# Designing a minibinder against a VapC family toxin

An arginine stands out at the edge of this site, a positive charge beside a patch rich in leucine and isoleucine. The target is a VapC family toxin from a Bacteroidota type II toxin-antitoxin system, and the binder is a 72-residue helical miniprotein. All structures and changes in binding here are computed, not measured.

Target sequence: MGTRYLVDTNVIIDYLENKLPENAIAFLDSLEMQLSIISRIELLAWPKIGHQQLNELNGFISVSRVFNLAEDVVLKIIEIRKLYSIKLPDAIIAATALANNLISITRNTADFKRIQNLEVLNPWAIS

Starting design: HKTRLEIIMENFEALHDGLAAAGDEEGVEQLLEIMDRVFAGRDGEPARAVAPRRRRVRARMLAFIAEARRRR

Co-folded model of the target and the binder:
């Protein structure tokens, strides 16, 4: 169960900044953290990231599983871009989750819920 | 012995080629904007200098992608 989730970039940021509800933090603490290569890139390029936050981020990524853009993921991204009007970073995350049978943890439920066969969990709705 | 950046660039080259082959110009532009963020600020330059650096990074990424295509 703890290996079924793919956490999007904004949720990772909220988690690291301790902005999530306590039950969401406890849930994420129980997981093997899994993220897309796009999330790793966006986190490392995060504008205005402070030195302490960067140190925490590097530690966090070092113990996380990062999913690369395998050929099947690339093909799925292209398919999603044809079928749905969503931004490329979100399409990469959705394609990664679909190709690896993962549940997408995201606040962007409006766009992600429209994608066929994608399971979505909003961390602010965890009870 | 590939560096972390080389691995990242190879992954995005494949995505760039796929988006371009599908005619997804908006997707290609969004990819290039992401890569601009990867290179922006790496040199410690002030914020006012960011736009010229972004253009140079985009040019280098486009050149990298173009060179990779010629080898195929």
């Amino acid at each position: 169960m703890g290996t079924r989730y793919l956490v999007d970039t904004n949720v990772i940021i909220d988690y690291l900044e301790n902005k999530l509800p306590e039950n969401a933090i406890a849930f994420l603490d129980s997981l093997e953290m899994q993220l897309s290569i796009i999330s790793r890139i966006e986190l490392l390029a995060w504008p205005k990231i402070g030195h302490q936050q960067l140190n925490e981020l590097n530690g966090f990524i070092s113990v996380s599983r990062v999913f690369n853009l395998a050929e099947d993921v690339v093909l799925k991204i292209i398919e999603i871009r044809k079928l749905y009007s969503i931004k490329l970073p979100d399409a990469i995350i959705a394609a990664t989750a679909l190709a690896n049978n993962l549940i997408s943890i995201t606040r962007n439920t409006a766009d992600f819920k429209r994608i066929q066969n994608l399971e979505v969990l909003n961390p602010w709705a965890i009870s | 012995h590939k560096t972390r950046l080389e691995i990242i660039m190879e992954n995005f080259e494949a995505l760039h080629d796929g988006l371009a082959a599908a005619g997804d110009e908006e997707g290609v532009e969004q990819l290039l904007e992401i890569m601009d963020r990867v290179f922006a600020g790496r040199d410690g330059e002030p914020a006012r200098a960011v736009a010229p650096r972004r253009r140079r990074v985009r040019a280098r990424m486009l050149a990298f992608i173009a060179e990779a295509r010629r080898r195929r």

At the start, binder helix 1 lays I8, F12, L15 and L19 across the patch, from target I41 to L88. Helix 2 adds Q30, L31, I34 and V38, and D24, in the connecting loop, forms a salt bridge with target R81. Each variant is made from the best design so far and compared with it; edits always refer to the binder.

## The hydrophobic patch and its borders

I7E is expected to enhance affinity. Binder I7 has no steady partner, and the glutamate only grazes target N68. The pose shifts, and binder R4, I8 and L15 lose contact with target R40, I41 and L69, respectively. A charge may suit this peripheral position, but the contacts do not explain the gain. I7E is carried forward.

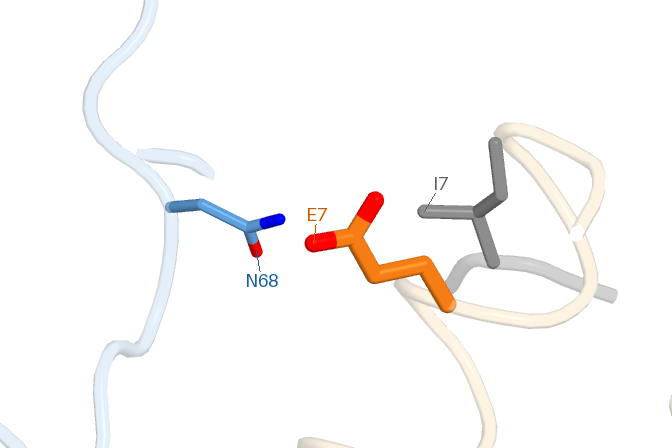
I7E beside target N68, with the old side chain gray, the new one orange and target residues blue. Dashes in these pictures mark polar contacts in a single prediction; the discussion ignores those that don't recur across predictions.

L15F/E26M ranks far lower. Binder L15 nestles against target V74, I77 and I92, and phenylalanine reaches L69 and L88 as well, but binder N11 loses its hydrogen bond to the target L69 backbone. Position 26 only brushes target R81 with either side chain. The ring may be too bulky, although the two edits cannot be separated.

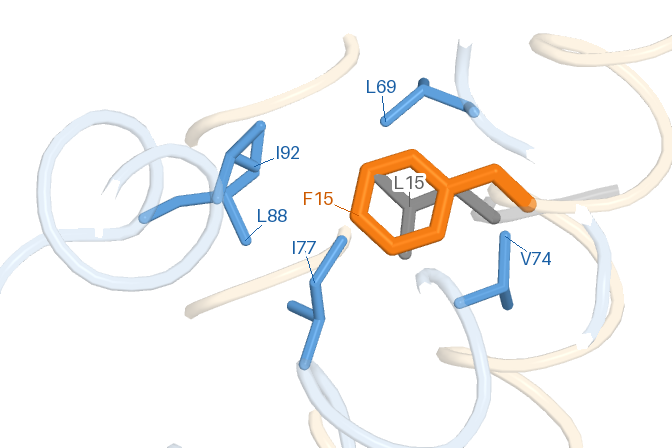
L15F among target L69, V74, I77, L88 and I92.

With I8N/Q30M, the modelled interaction gets weaker. Binder I8 rests on target I37, which asparagine scarcely reaches. Methionine at 30 lies against target K87 and L88 but cannot make glutamine's hydrogen bond to the L88 backbone. The pose shifts, and either loss could be responsible.

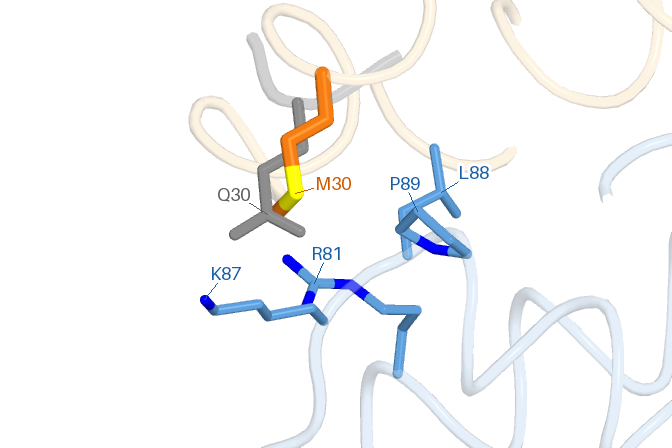
Q30M with target R81, K87, L88 and P89.

G27Q comes out far behind in the prediction. Binder G27 sits just within reach of target R81 and L88, and with glutamine there the binder cannot be placed reliably. Glycine, lacking a side chain, probably lets helix 2 approach closely.

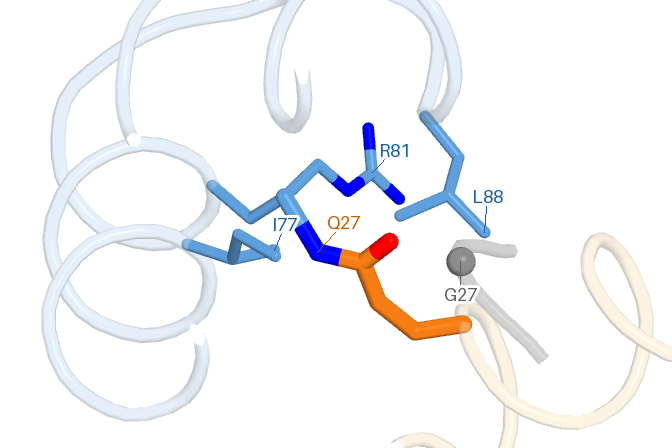
G27Q near target I77, R81 and L88.

The predicted effect of L15R is strongly negative. Leucine's fit against target V74, I77 and I92 gives way to an uncertain binding mode. These hydrocarbon side chains offer nothing to replace the water around a charge, so burying arginine is probably costly.

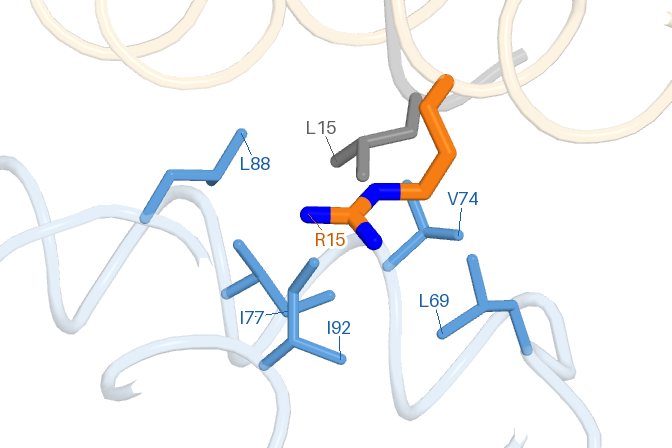
L15R laid onto the earlier pose, with target L69, V74, I77, L88 and I92.

L15E is expected to reduce affinity sharply. Glutamate brings the opposite charge to the same nonpolar cluster, and again no dependable pose emerges. The shared outcome suggests that charge of either sign is unwelcome here.

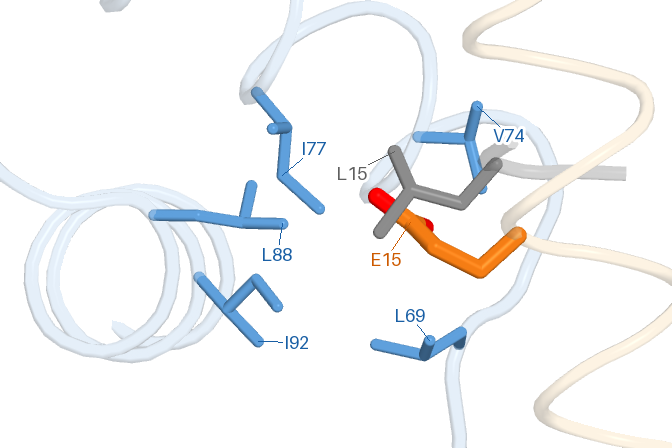
L15E with target L69, V74, I77, L88 and I92.

## The rim, from target R81 to L69

G18F/Q30E ranks lower. Where glycine hardly meets target I78, phenylalanine covers V74, L75 and I78. Glutamate at 30 retains the modelled hydrogen bond to the target L88 backbone and adds a salt bridge with R81. The pose shifts and helix 1 gains further packing, so the contacts leave this decline unexplained.

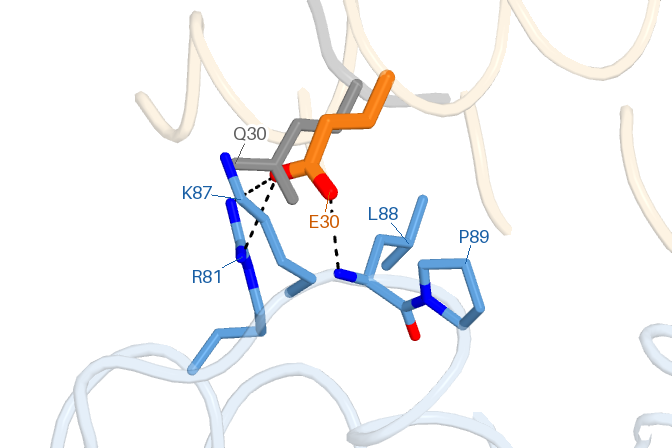
Q30E with target R81, K87, L88 and P89.

N11D/E26M makes the modelled interaction much weaker. Binder N11 both leans on target L69 and bonds to its backbone, whereas aspartate merely skims I37. In the shifted pose, binder I8 and F12 leave target I37, and position 26 stays marginal. Losing the amide's hydrogen bond donor is a plausible cause, but E26M, never tried alone, may contribute.

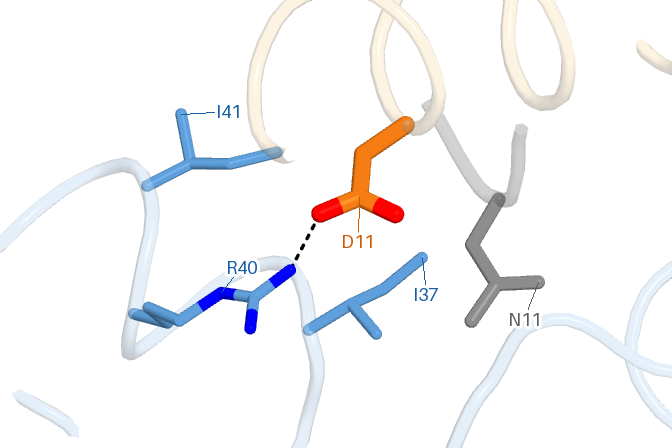
N11D near target I37, R40 and I41, with the old binder laid onto the new pose.

D24A falls far behind in the prediction. Alanine removes the carboxylate that pairs with target R81, and the binder no longer has a well-defined placement. The salt bridge probably anchors this end of the interface, though aspartate may also help shape the loop.

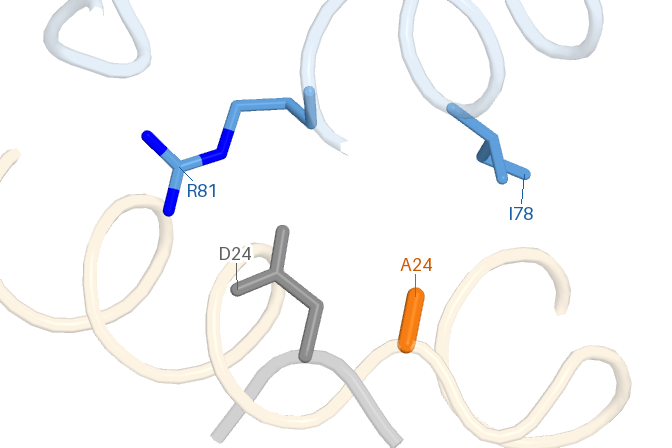
D24A laid onto the earlier pose, with target I78 and R81.

The predicted effect of N11Q/A14R is positive. Glutamine keeps the hydrogen bond to the target L69 backbone and also contacts N68. Arginine lies along target V74, which alanine hardly reaches, and makes its own bond to the L69 backbone. Elsewhere, binder I8 moves from target I37 to I41, R4 and L15 regain contacts, and F12 loses some. Long hydrogen bond donors seem to suit this target loop, though neither edit can be credited alone. Both join I7E in the best design so far.

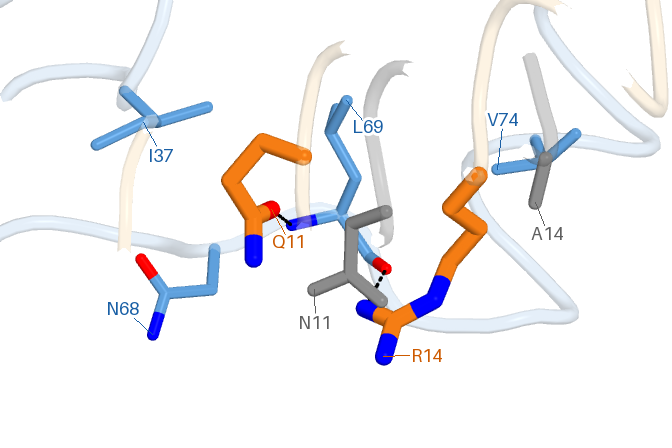
N11Q/A14R with target I37, N68, L69 and V74.

## The target's I41 helix and L88

F12H ranks much lower. Histidine touches target I41 just as phenylalanine does, but the pose shifts. Binder A22 parts from target I78, and binder R42 loses a hydrogen bond to the target L44 backbone. A smaller, more polar ring may seat helix 1 less well, with effects at both ends of the site.

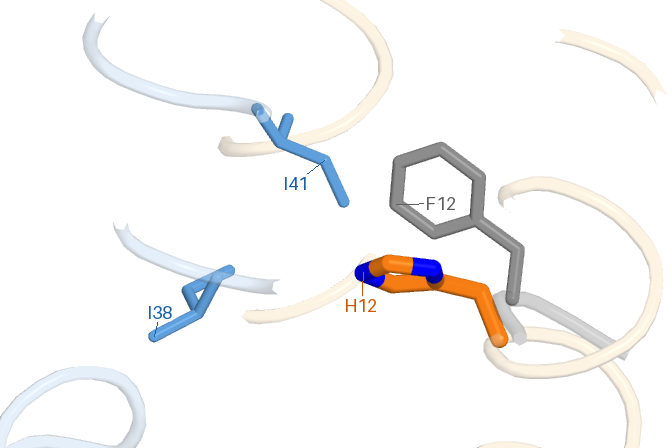
F12H beside target I38 and I41.

E7Y/L31V is expected to reduce affinity. Tyrosine settles against target N68, where glutamate has no lasting contact, and the shorter valine still meets target L88. As the pose shifts, binder I8 trades target I41 for I37, while binder R14 and A22 slip off target V74 and I78. These losses may outweigh the new contacts, and either edit could cause them.

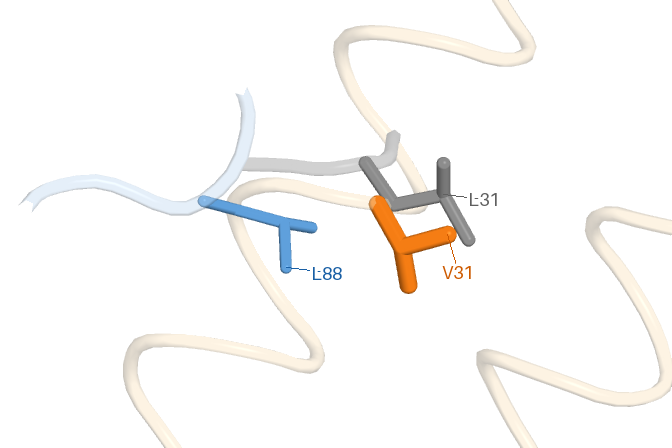
L31V against target L88.

With R4I, the modelled interaction gets stronger. Binder R4 lies against target R40 and L44, bringing like charges close together. Isoleucine keeps the contact with R40, whose long side chain offers nonpolar surface, so relief of repulsion is the likely benefit. R4I is kept.

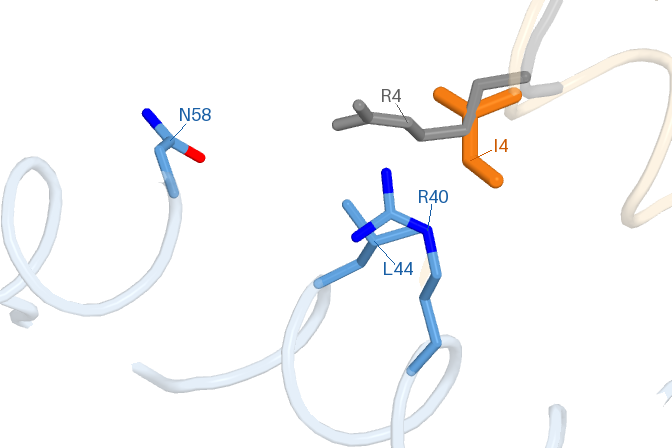
R4I with target R40, L44 and N58.

E26D/G27R has a large negative predicted effect. Binder E26 and G27 both sit lightly against target R81. After the edits the binder adopts a different pose, with aspartate making no steady contact and arginine bonding to the backbone of target L44, across the site. As with G27Q, lack of room at 27 is a reasonable inference, although E26D may play a part.

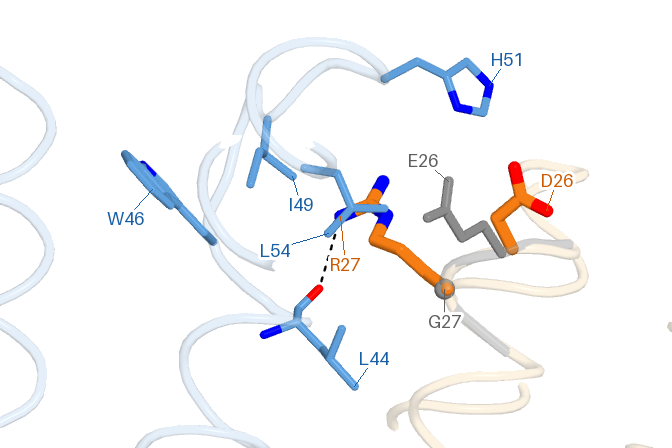
E26D/G27R with target L44, W46, I49, H51 and L54, the old binder laid onto the new pose.

V38F/P46E comes out ahead in the prediction. Binder V38 reaches only target I41, while phenylalanine spreads over I41, L44 and A45, and binder I8 gives up its contact with L44. Position 46, in helix 3, has no steady target partner before or after. Wider hydrophobic coverage could explain the gain, but replacing proline might also affect the binder's own fold. Both edits are carried forward.

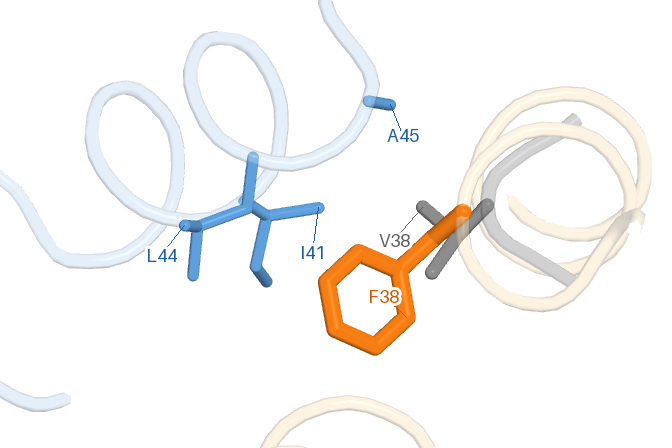
V38F against target I41, L44 and A45.

## The flanks of the patch

L19I leaves predicted affinity about the same. Both isomers contact target L88; meanwhile binder R14 gains packing against target L69 and binder L15 loses it against L88. Either branching pattern seems acceptable, and L19 stays.

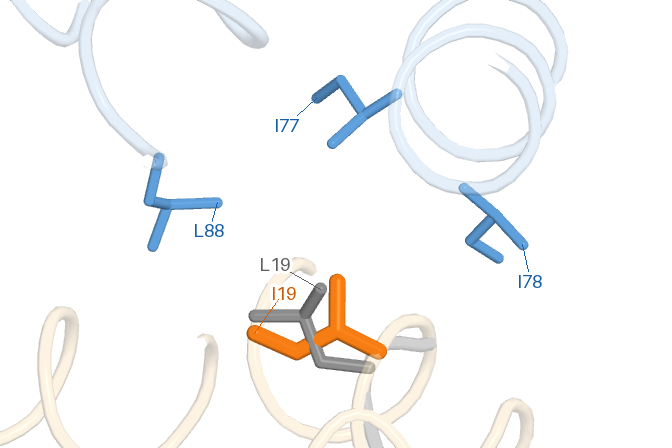
L19I with target I77, I78 and L88.

R42K ranks about level with the best design so far. Lysine, like arginine, donates a hydrogen bond to the target L44 backbone, which probably accounts for the tie. R42 is retained.

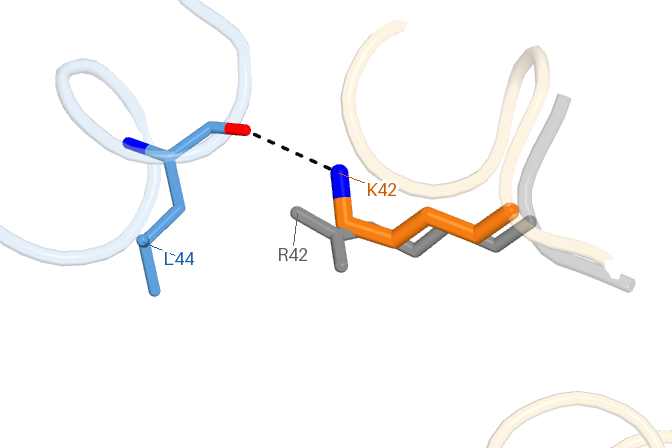
R42K beside target L44.

The predicted effect of A22V is roughly neutral. Alanine already touches target I78, and the larger valine finds no additional partner. The edit is not adopted.

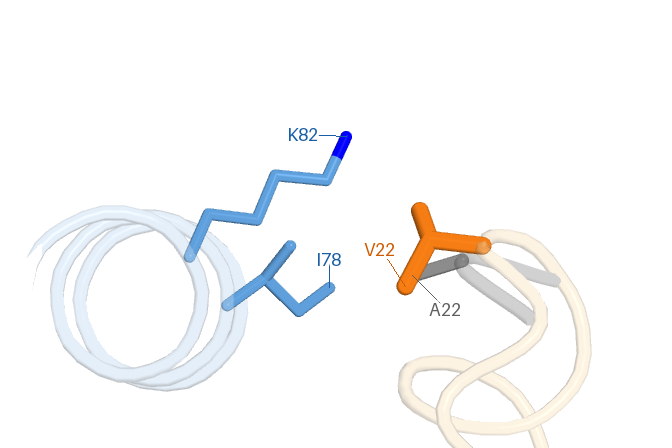
A22V near target I78 and K82.

## The whole interface

The best design overall carries R4I/I7E/N11Q/A14R/V38F/P46E. It ranks far higher than the starting design, and its interface is predicted with confidence.

Final design: HKTILEEIMEQFERLHDGLAAAGDEEGVEQLLEIMDRFFAGRDGEEARAVAPRRRRVRARMLAFIAEARRRR

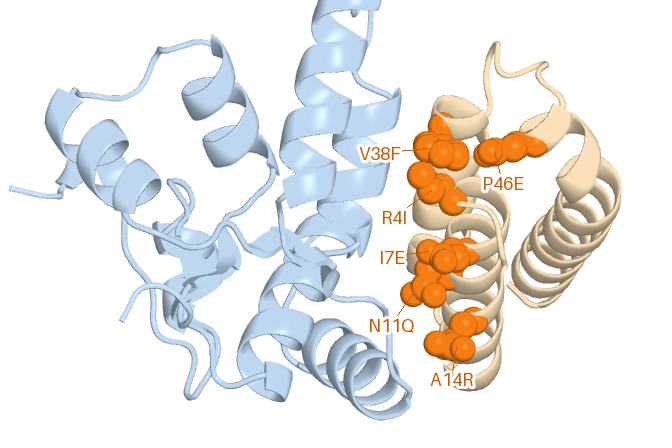
The final complex, with the target pale blue, the binder pale orange and side chains that differ from the start as orange spheres.

The predictions favor a hydrophobic center on the binder: leucine at 15 against target L69, I77, L88 and I92, and phenylalanine at 12 against I41. Binder I8, L19, L31 and I34 fill out this surface. Phenylalanine at 38, tested only with P46E, extends it over target L44 and A45, and isoleucine is preferred to arginine at 4, beside target R40.

Around the center, they favor aspartate at 24 for target R81 and hydrogen bond donors for the target backbone: binder Q11 and R14 for L69, Q30 for L88, and arginine or lysine at 42 for L44. Glutamate is preferred to isoleucine at 7, for no clear reason in the contacts, and conservative nonpolar swaps are tolerated at 19 and 22.

The predictions argue against a charge at 15, histidine at 12, loss of the carboxylate at 24 and a long side chain in place of G27. Phenylalanine at 15 and aspartate at 11 also look unfavorable, though each appears only alongside E26M.